Scientist: What is the starting design, and how does it sit on its target?

Colleague: It is a three-helix minibinder against a plasmid mobilization protein from Flavobacteriales. The structures and outcomes all come from computed predictions of the interface, with nothing measured.

Scientist: For the target I have this sequence, possibly one domain of the protein: MNKTKRIEIRLTLLEEKLLKVKAKETGLPVSSYVRNCALGKKLPKQLNESELETYRELKKFYNNFSSISNLLKKGDYGSMLSEISLVQQEILLHLQKIRHDK

And for the starting binder: MLEEYRREARRLYRRYLRSRDPEVRAQYRFLVGMIGLIMAYRELAEERPEGKSGEELERIVARRARERAREIREEHRREAAQ

The two are predicted to dock like this:
């Protein structure tokens, strides 16, 4: 295979050291390690795609806490508990979906 | 309810220990942070404090959320050491 093109990337000192260690652990030159990880070799996945999508959705729920914060600032603790329970129920349904629908 | 979240977080922690995958670690810390925040808001809402500003209440929530998250992470570390 003729490799005729180059890409240059900037790294911190720590990033450079970590990449060199990881490449050494695989027995590859750093350039080959980076190319394989970026283009074709899948990193070990410990979460399937459905689980990853669910965690992305959970991050969105984190942003929905603004209404709870507003109720806290107003001292409306009853409405706050109701909103917390709704958010918790929604998150629980998504977690159960991961565990049961597959 | 929080038990299910804790179980899922424990699963992620064990997966992180096997893989050392930074993405798994990030998801673990995110989930535990969310649990801590939920606990902090619920605790404060149940206490129904009076005489505190909204800014002071939010500082209390942030502090408690971090503390609850640390407690959960410590629990999982202890369990894994057994």
């Amino acid at each position: 295979m003729n490799k005729t093109k180059r890409i240059e990337i900037r790294l911190t000192l720590l990033e450079e050291k970590l990449l060199k260690v990881k490449a050494k652990e695989t027995g590859l030159p750093v350039s080959s390690y980076v190319r394989n990880c970026a283009l074709g070799k899948k990193l070990p996945k410990q979460l399937n795609e459905s689980e990853l999508e669910t965690y992305r959705e959970l991050k969105k729920f984190y942003n929905n806490f603004s209404s709870i914060s507003n109720l806290l600032k107003k001292g409306d603790y009853g409405s706050m508990l109701s909103e917390i329970s709704l958010v918790q129920q929604e998150i629980l349904l998504h977690l159960q979906k991961i565990r049961h629908d597959k | 309810m929080l038990e299910e979240y804790r179980r899922e977080a424990r699963r992620l922690y064990r997966r992180y220990l096997r893989s050392r995958d930074p993405e798994v670690r990030a998801q673990y810390r995110f989930l535990v942070g969310m649990i801590g925040l939920i606990m902090a808001y619920r605790e404060l809402a149940e206490e129904r404090p009076e005489g505190k500003s909204g800014e002071e209440l939010e500082r209390i929530v942030a502090r408690r959320a971090r503390e609850r998250a640390r407690e959960i992470r410590e629990e999982h570390r202890r369990e894994a050491a057994q």

Which parts meet?

Colleague: The binder's second helix lays Leu37, Ile38 and Tyr41 against a largely hydrophobic helical face, around the target's Phe65. Its first helix reaches the target's Gln88, Leu92 and Leu95, while a loop and the third helix cover the target's Tyr77, Leu72 and Ser69. Each trial is compared with the best design so far, the parent sequence.

Scientist: The first trial puts isoleucine in place of Pro49 and tyrosine in place of Leu57. The proline packs on the target's Tyr77 and hydrogen-bonds to it through the backbone, and the leucine touches the target's Leu72. What happens?

Colleague: It ranks far lower, with no reliable pose. Losing proline's rigidity or crowding Leu72 could each be responsible.

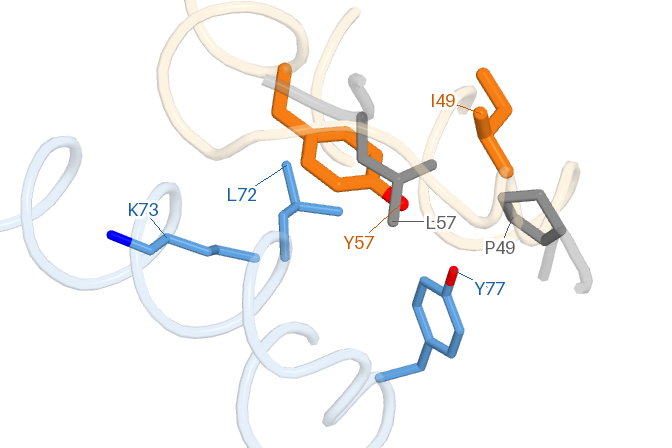
Isoleucine for Pro49 and tyrosine for Leu57 near the target's Leu72, Lys73 and Tyr77, with old side chains gray, new ones orange and target residues blue. Throughout, dashed lines are the polar contacts of just the one model drawn; the text goes by what most predictions agree on, which may be fewer bonds.

Scientist: What about leucine in place of Pro49, with asparagine in place of Glu4, which rests on the target's Leu92?

Colleague: Predicted binding is much weaker, and again the placement is uncertain. Both trials remove the proline, which suggests it shapes the loop, though neither isolates it.

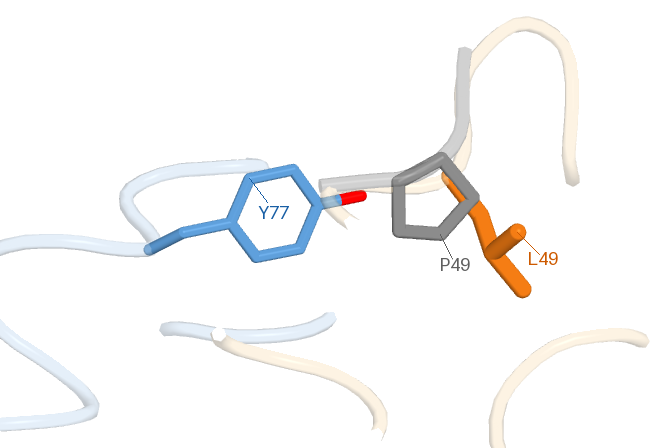
Leucine for Pro49 beside the target's Tyr77, overlaid on the parent's pose.

Scientist: The binder's Arg42 packs on the target's Ile84 and hydrogen-bonds to Ser85 and Gln88. Suppose it becomes tyrosine?

Colleague: Predicted affinity is lower. The ring gives up those contacts and leans on the target's Leu81, perhaps because it cannot bend along the surface as arginine does.

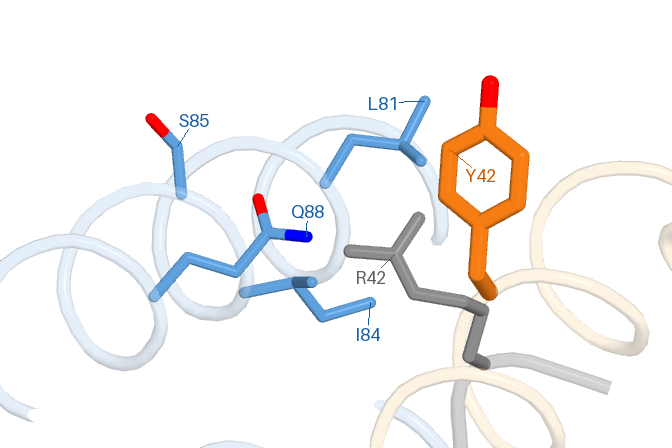
Tyrosine for Arg42 with the target's Leu81, Ile84, Ser85 and Gln88.

Scientist: And isoleucine in place of Glu58, which hydrogen-bonds to the target's Ser69?

Colleague: That is expected to reduce affinity sharply. Isoleucine packs on the target's Ser69 and Lys73, but its side chain offers neither a hydrogen bond nor a charge. This polar patch seems to favor an acid.

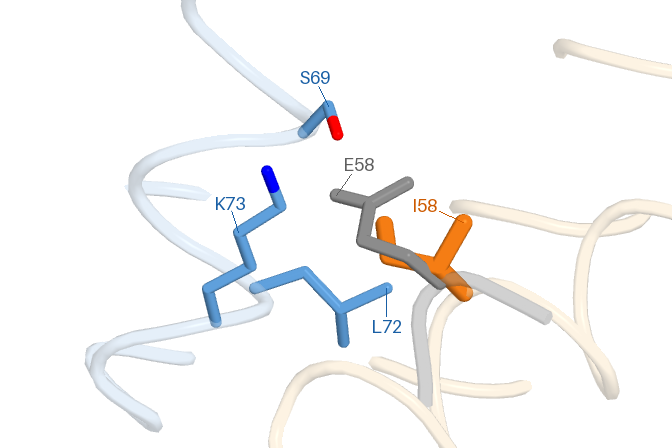
Isoleucine for Glu58 near the target's Ser69, Leu72 and Lys73.

Scientist: Next is arginine in place of Ala45, with tyrosine in place of Arg48. Both old residues touch the target's Tyr77, and the alanine also meets Met80 and Leu81.

Colleague: The pair ranks far lower and has no dependable pose. A long, charged side chain probably fits badly in alanine's snug hydrophobic site, though the tyrosine may contribute.

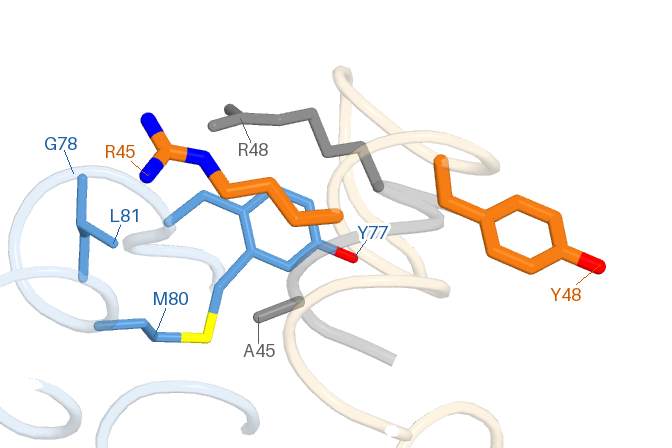
Arginine for Ala45 and tyrosine for Arg48 by the target's Tyr77, Met80 and Leu81.

Scientist: The binder's Arg11 sits near a like charge, the target's Arg99, and its Glu46 grazes the target's Leu81. What if both become lysine?

Colleague: Predicted binding is weaker. Lys11 still faces the same positive charge, and Lys46 makes no lasting contact. The contacts do little to explain the drop.

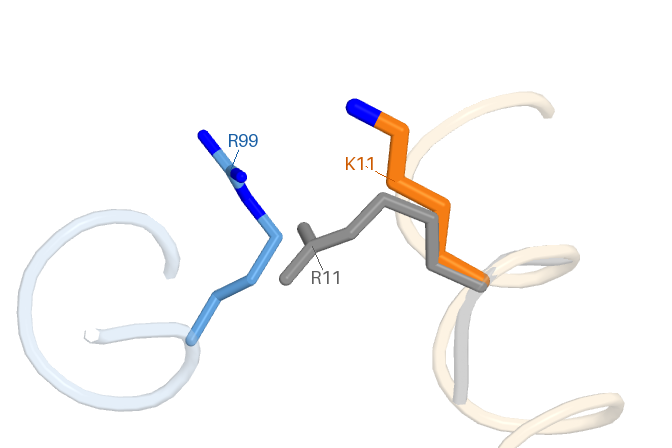
Lysine for Arg11 near the target's Arg99, with the parent overlaid on the new pose.

Scientist: How about arginine in place of Leu37, which packs on the target's Phe65, again with tyrosine in place of Arg48?

Colleague: It ranks lower. Arg37 only brushes Phe65, and Tyr48 hardly reaches the target's Tyr77. The binder's loop finds new contacts, but Ala45 and Pro49 lose some of theirs. Trading leucine for a charge beside an aromatic ring is a plausible cost.

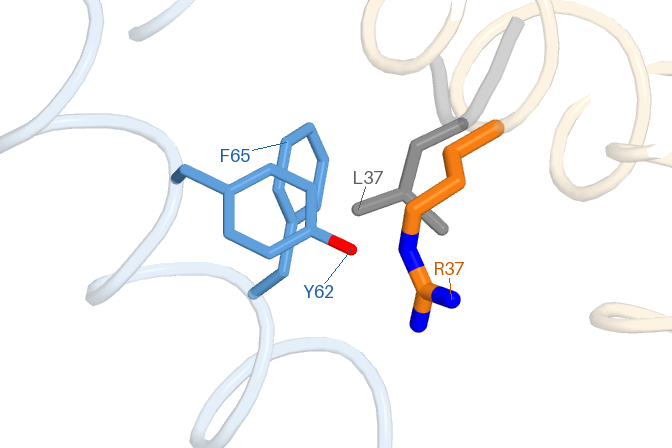
Arginine for Leu37 beside the target's Tyr62 and Phe65.

Scientist: Now tyrosine in place of Arg18 and alanine in place of Asp21, neither of which has a steady target contact?

Colleague: Predicted affinity is essentially unchanged, probably because the replacements also stay clear of the target. We still have the starting design as the parent sequence.

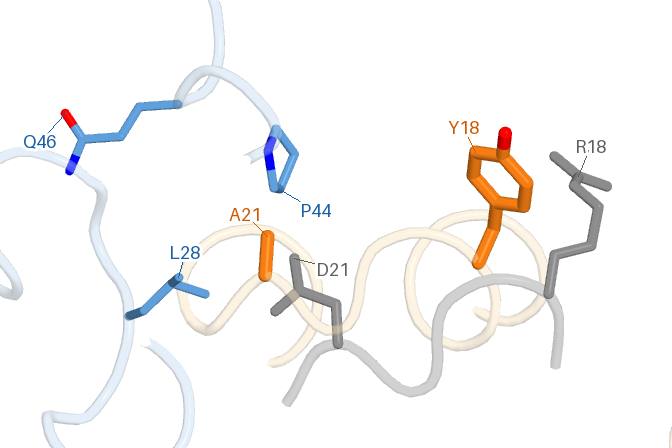
Tyrosine for Arg18 and alanine for Asp21, with the target's Leu28, Pro44 and Gln46.

Scientist: What of leucine in place of Met34, which touches the target's Ile91, and aspartate in place of Glu58, the partner of the target's Ser69?

Colleague: Together they are expected to enhance affinity, and they become the parent sequence. Leu34 packs on the target's Tyr62 and Phe65, while Asp58 forms a salt bridge with its Lys73. Hydrophobic packing on rings and pairing of opposite charges could both help, and the credit cannot be divided.

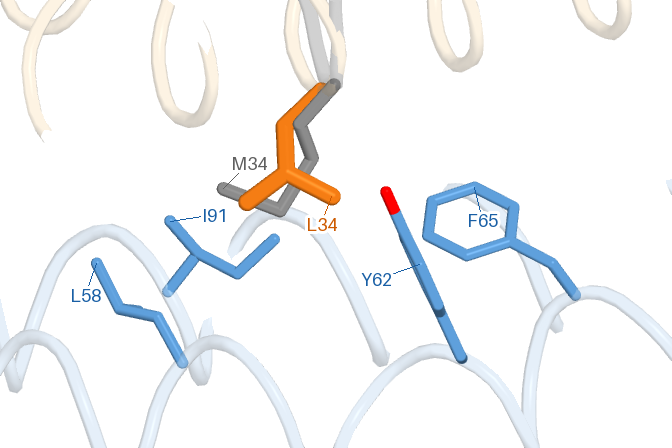
Leucine for Met34 among the target's Leu58, Tyr62, Phe65 and Ile91.

Scientist: The binder's Phe30 now lies on the target's Leu58, Lys59 and Tyr62, and Arg48 still touches the target's Tyr77. Tryptophan in place of both?

Colleague: Predicted affinity falls steeply, and no convincing pose emerges. The double ring may be too bulky at either site.

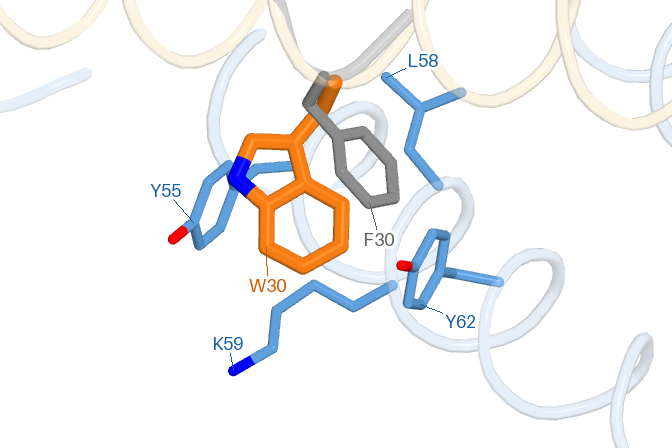
Tryptophan for Phe30 near the target's Tyr55, Leu58, Lys59 and Tyr62.

Scientist: Then leucine in place of Ala45, which sits against the target's Met80 and Leu81, plus tyrosine in place of Arg48?

Colleague: This ranks far lower, without a trustworthy pose. Tyr48 allowed a pose when paired with Arg37, so suspicion falls on position 45. Since leucine is hydrophobic, size looks like the problem.

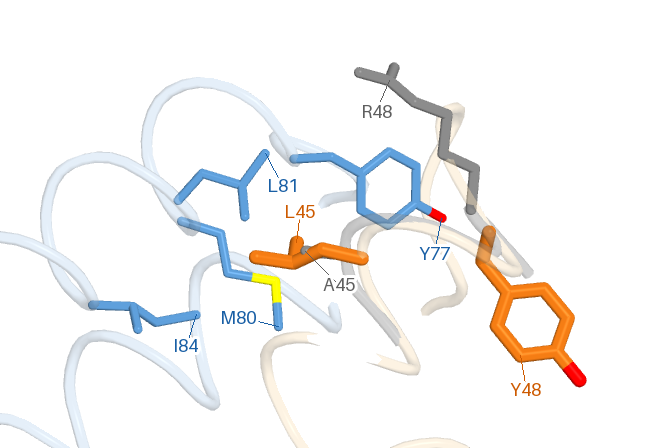
Leucine for Ala45 and tyrosine for Arg48 by the target's Tyr77, Met80, Leu81 and Ile84, overlaid on the parent's pose.

Scientist: And methionine in place of Arg42, which currently packs on the target's Ile84 and hydrogen-bonds to Gln88?

Colleague: It ranks about level, so the parent sequence stays. Methionine keeps the Ile84 contact that tyrosine lost, which suggests a flexible chain can serve without the hydrogen bond. The pose also shifts, with gains and losses elsewhere.

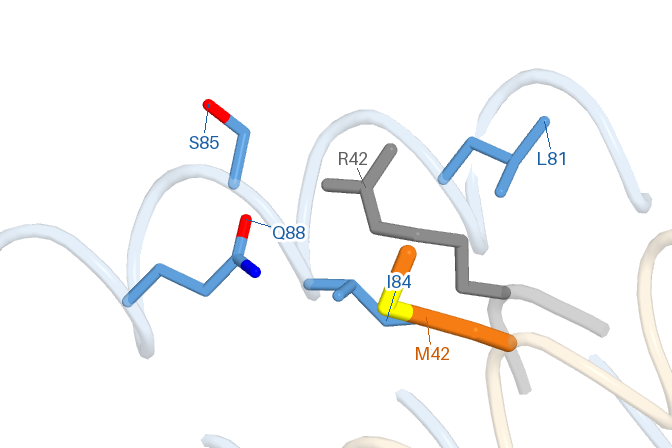
Methionine for Arg42 with the target's Leu81, Ile84, Ser85 and Gln88.

Scientist: The binder's Val24 touches Gln46 and Leu47 in a target loop. What does leucine do there?

Colleague: Predicted binding hardly moves. Leu24 has no consistent target contact, so the extra bulk apparently adds nothing.

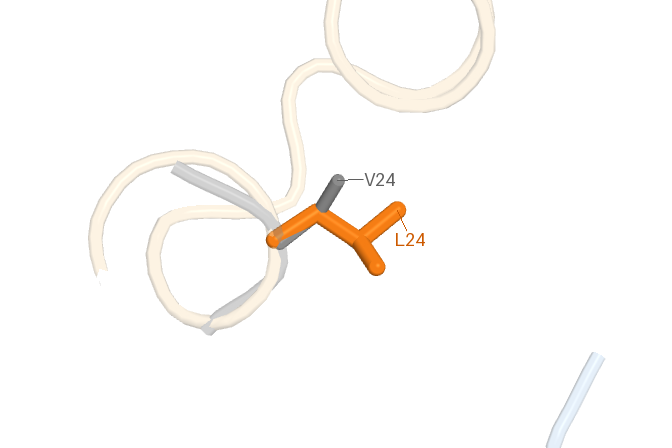
Leucine for Val24, with the parent overlaid on the new pose and no target residue near enough to draw.

Scientist: Take tryptophan in place of Leu34, on the target's Tyr62 and Phe65, and lysine in place of Ala45, on its Met80 and Leu81.

Colleague: Predicted binding is far weaker, and the pose is unresolved. That fits the other enlargements of Ala45, though tryptophan could also crowd the target's rings.

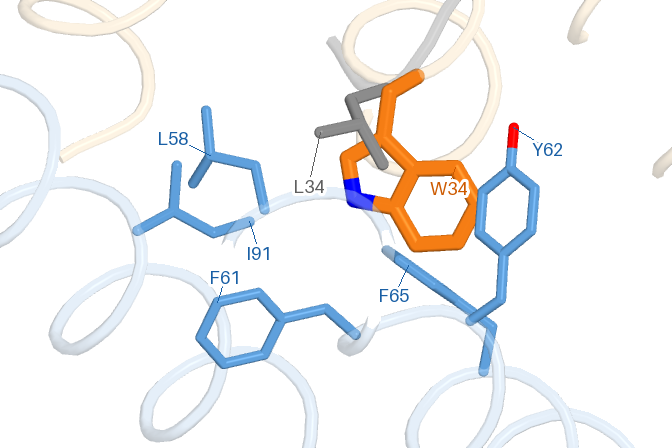
Tryptophan for Leu34 near the target's Phe61, Tyr62 and Phe65, overlaid on the parent's pose.

Scientist: Next, leucine in place of Tyr5 and arginine in place of Glu23. The tyrosine hydrogen-bonds to the backbone of the target's Gln88 and packs on it, Ile91, Leu92 and Leu95. The glutamate touches the target's Leu52.

Colleague: Predicted affinity is higher, and both changes join the parent sequence. Leu5 drops the hydrogen bond and the Leu95 contact but keeps the rest. Arg23 still touches Leu52 and adds a salt bridge to the target's Glu49. Reversing the charge near that acid is a likely benefit, though it is not tried alone.

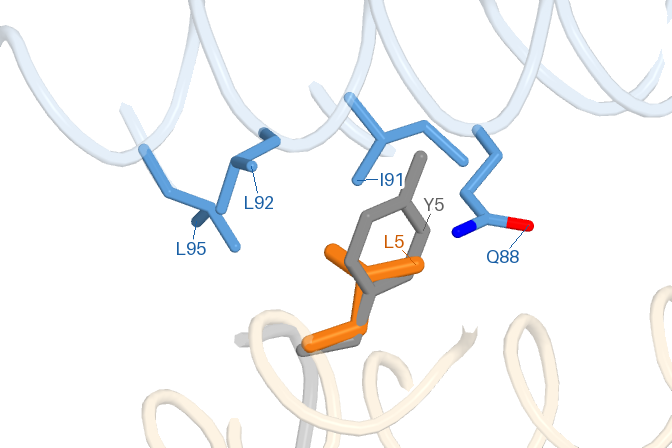
Leucine for Tyr5 against the target's Gln88, Ile91, Leu92 and Leu95, with the parent overlaid on the new pose.

Scientist: What about isoleucine in place of Arg42, which hydrogen-bonds to the target's Gln88, and glutamate in place of Asp58, which pairs with its Lys73?

Colleague: The variant ranks lower. Ile42 packs on the target's Ile84, and Glu58 keeps the salt bridge while reaching Ser69. Those contacts look reasonable, but the pose shifts and the binder's Arg15 loses its salt bridge to the target's Glu51, which may be the cost.

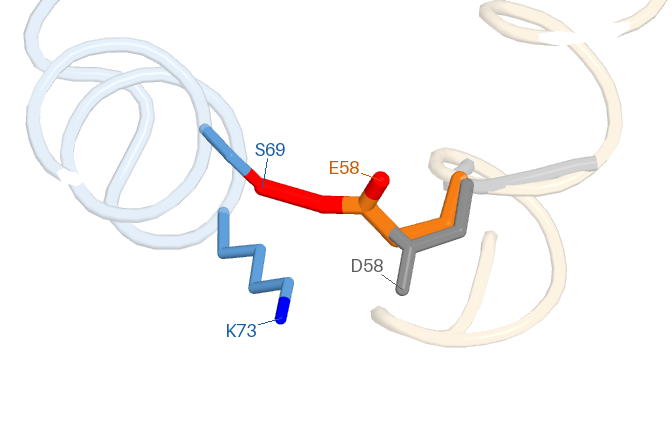
Glutamate for Asp58 by the target's Ser69 and Lys73, with the parent overlaid on the new pose.

Scientist: And methionine in place of Leu34, now on the target's Leu58 and Tyr62, with phenylalanine in place of Pro49, on its Tyr77?

Colleague: A large reduction in affinity is expected. Met34 keeps those partners and adds the target's Phe61 and Ile91. Phe49 retains the backbone hydrogen bond but no longer packs on Tyr77, and the binder's Arg23 loses its salt bridge. The starting design accommodates methionine, so losing the proline is the likelier cause.

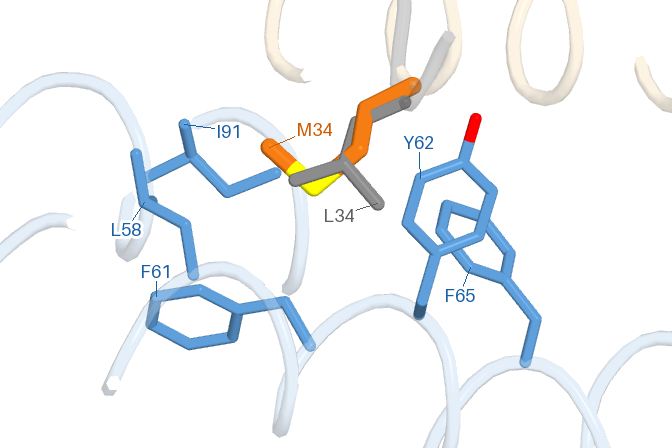
Methionine for Leu34 among the target's Leu58, Phe61, Tyr62, Phe65 and Ile91.

Scientist: How does alanine fare in place of Val24, which rests on the target's Leu47?

Colleague: Predicted binding is stronger, and the change is kept. Alanine still touches Leu47, while the binder's Asp21 and Arg23 gain hydrogen bonds to that residue's backbone. A smaller side chain probably lets the target's loop come closer, an opening that leucine would not offer.

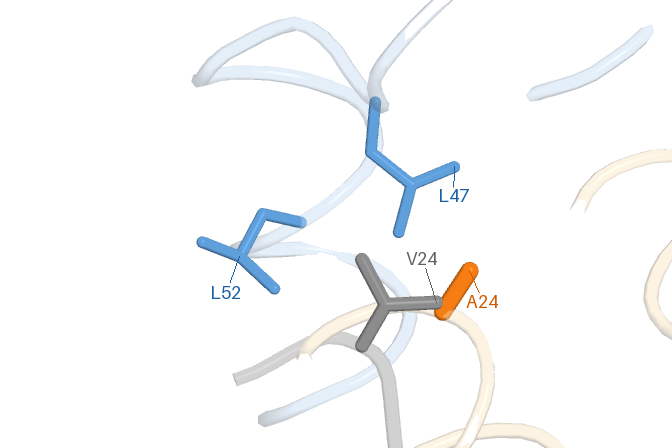
Alanine for Val24 near the target's Leu47 and Leu52.

Scientist: Which design is best overall?

Colleague: That last one, which carries Leu5, Arg23, Ala24, Leu34 and Asp58. It ranks far higher than the start, and its interface is predicted with confidence. Its sequence is: MLEELRREARRLYRRYLRSRDPRARAQYRFLVGLIGLIMAYRELAEERPEGKSGEELDRIVARRARERAREIREEHRREAAQ

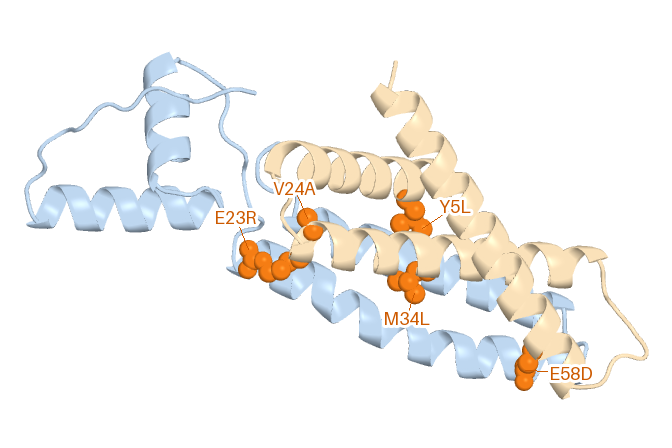
The final complex, with the target pale blue, the binder pale orange and side chains that differ from the start as orange spheres.

Scientist: So what does this target want from a binder?

Colleague: The predictions favor a hydrophobic stripe, with binder Phe30, Leu34, Leu37 and Ile38 along the target's Tyr62 and Phe65, and Leu5 on its Ile91 and Leu92. Binder Tyr41, never varied, reaches from the target's Phe65 to Ile84. At the edges they favor complementary charges, with binder Asp58 facing Lys73, Arg23 facing Glu49 and Arg15 facing Glu51. Binder positions 24 and 45 do best with alanine, 42 with flexible arginine or methionine, and 49 with proline against the target's Tyr77.

They argue against a hydrophobic residue at binder position 58 or tyrosine at 42. Less certainly, since these changes come in pairs, they disfavor enlarging Ala45, replacing Pro49, putting a charge at 37, or placing tryptophan at 30 or 34.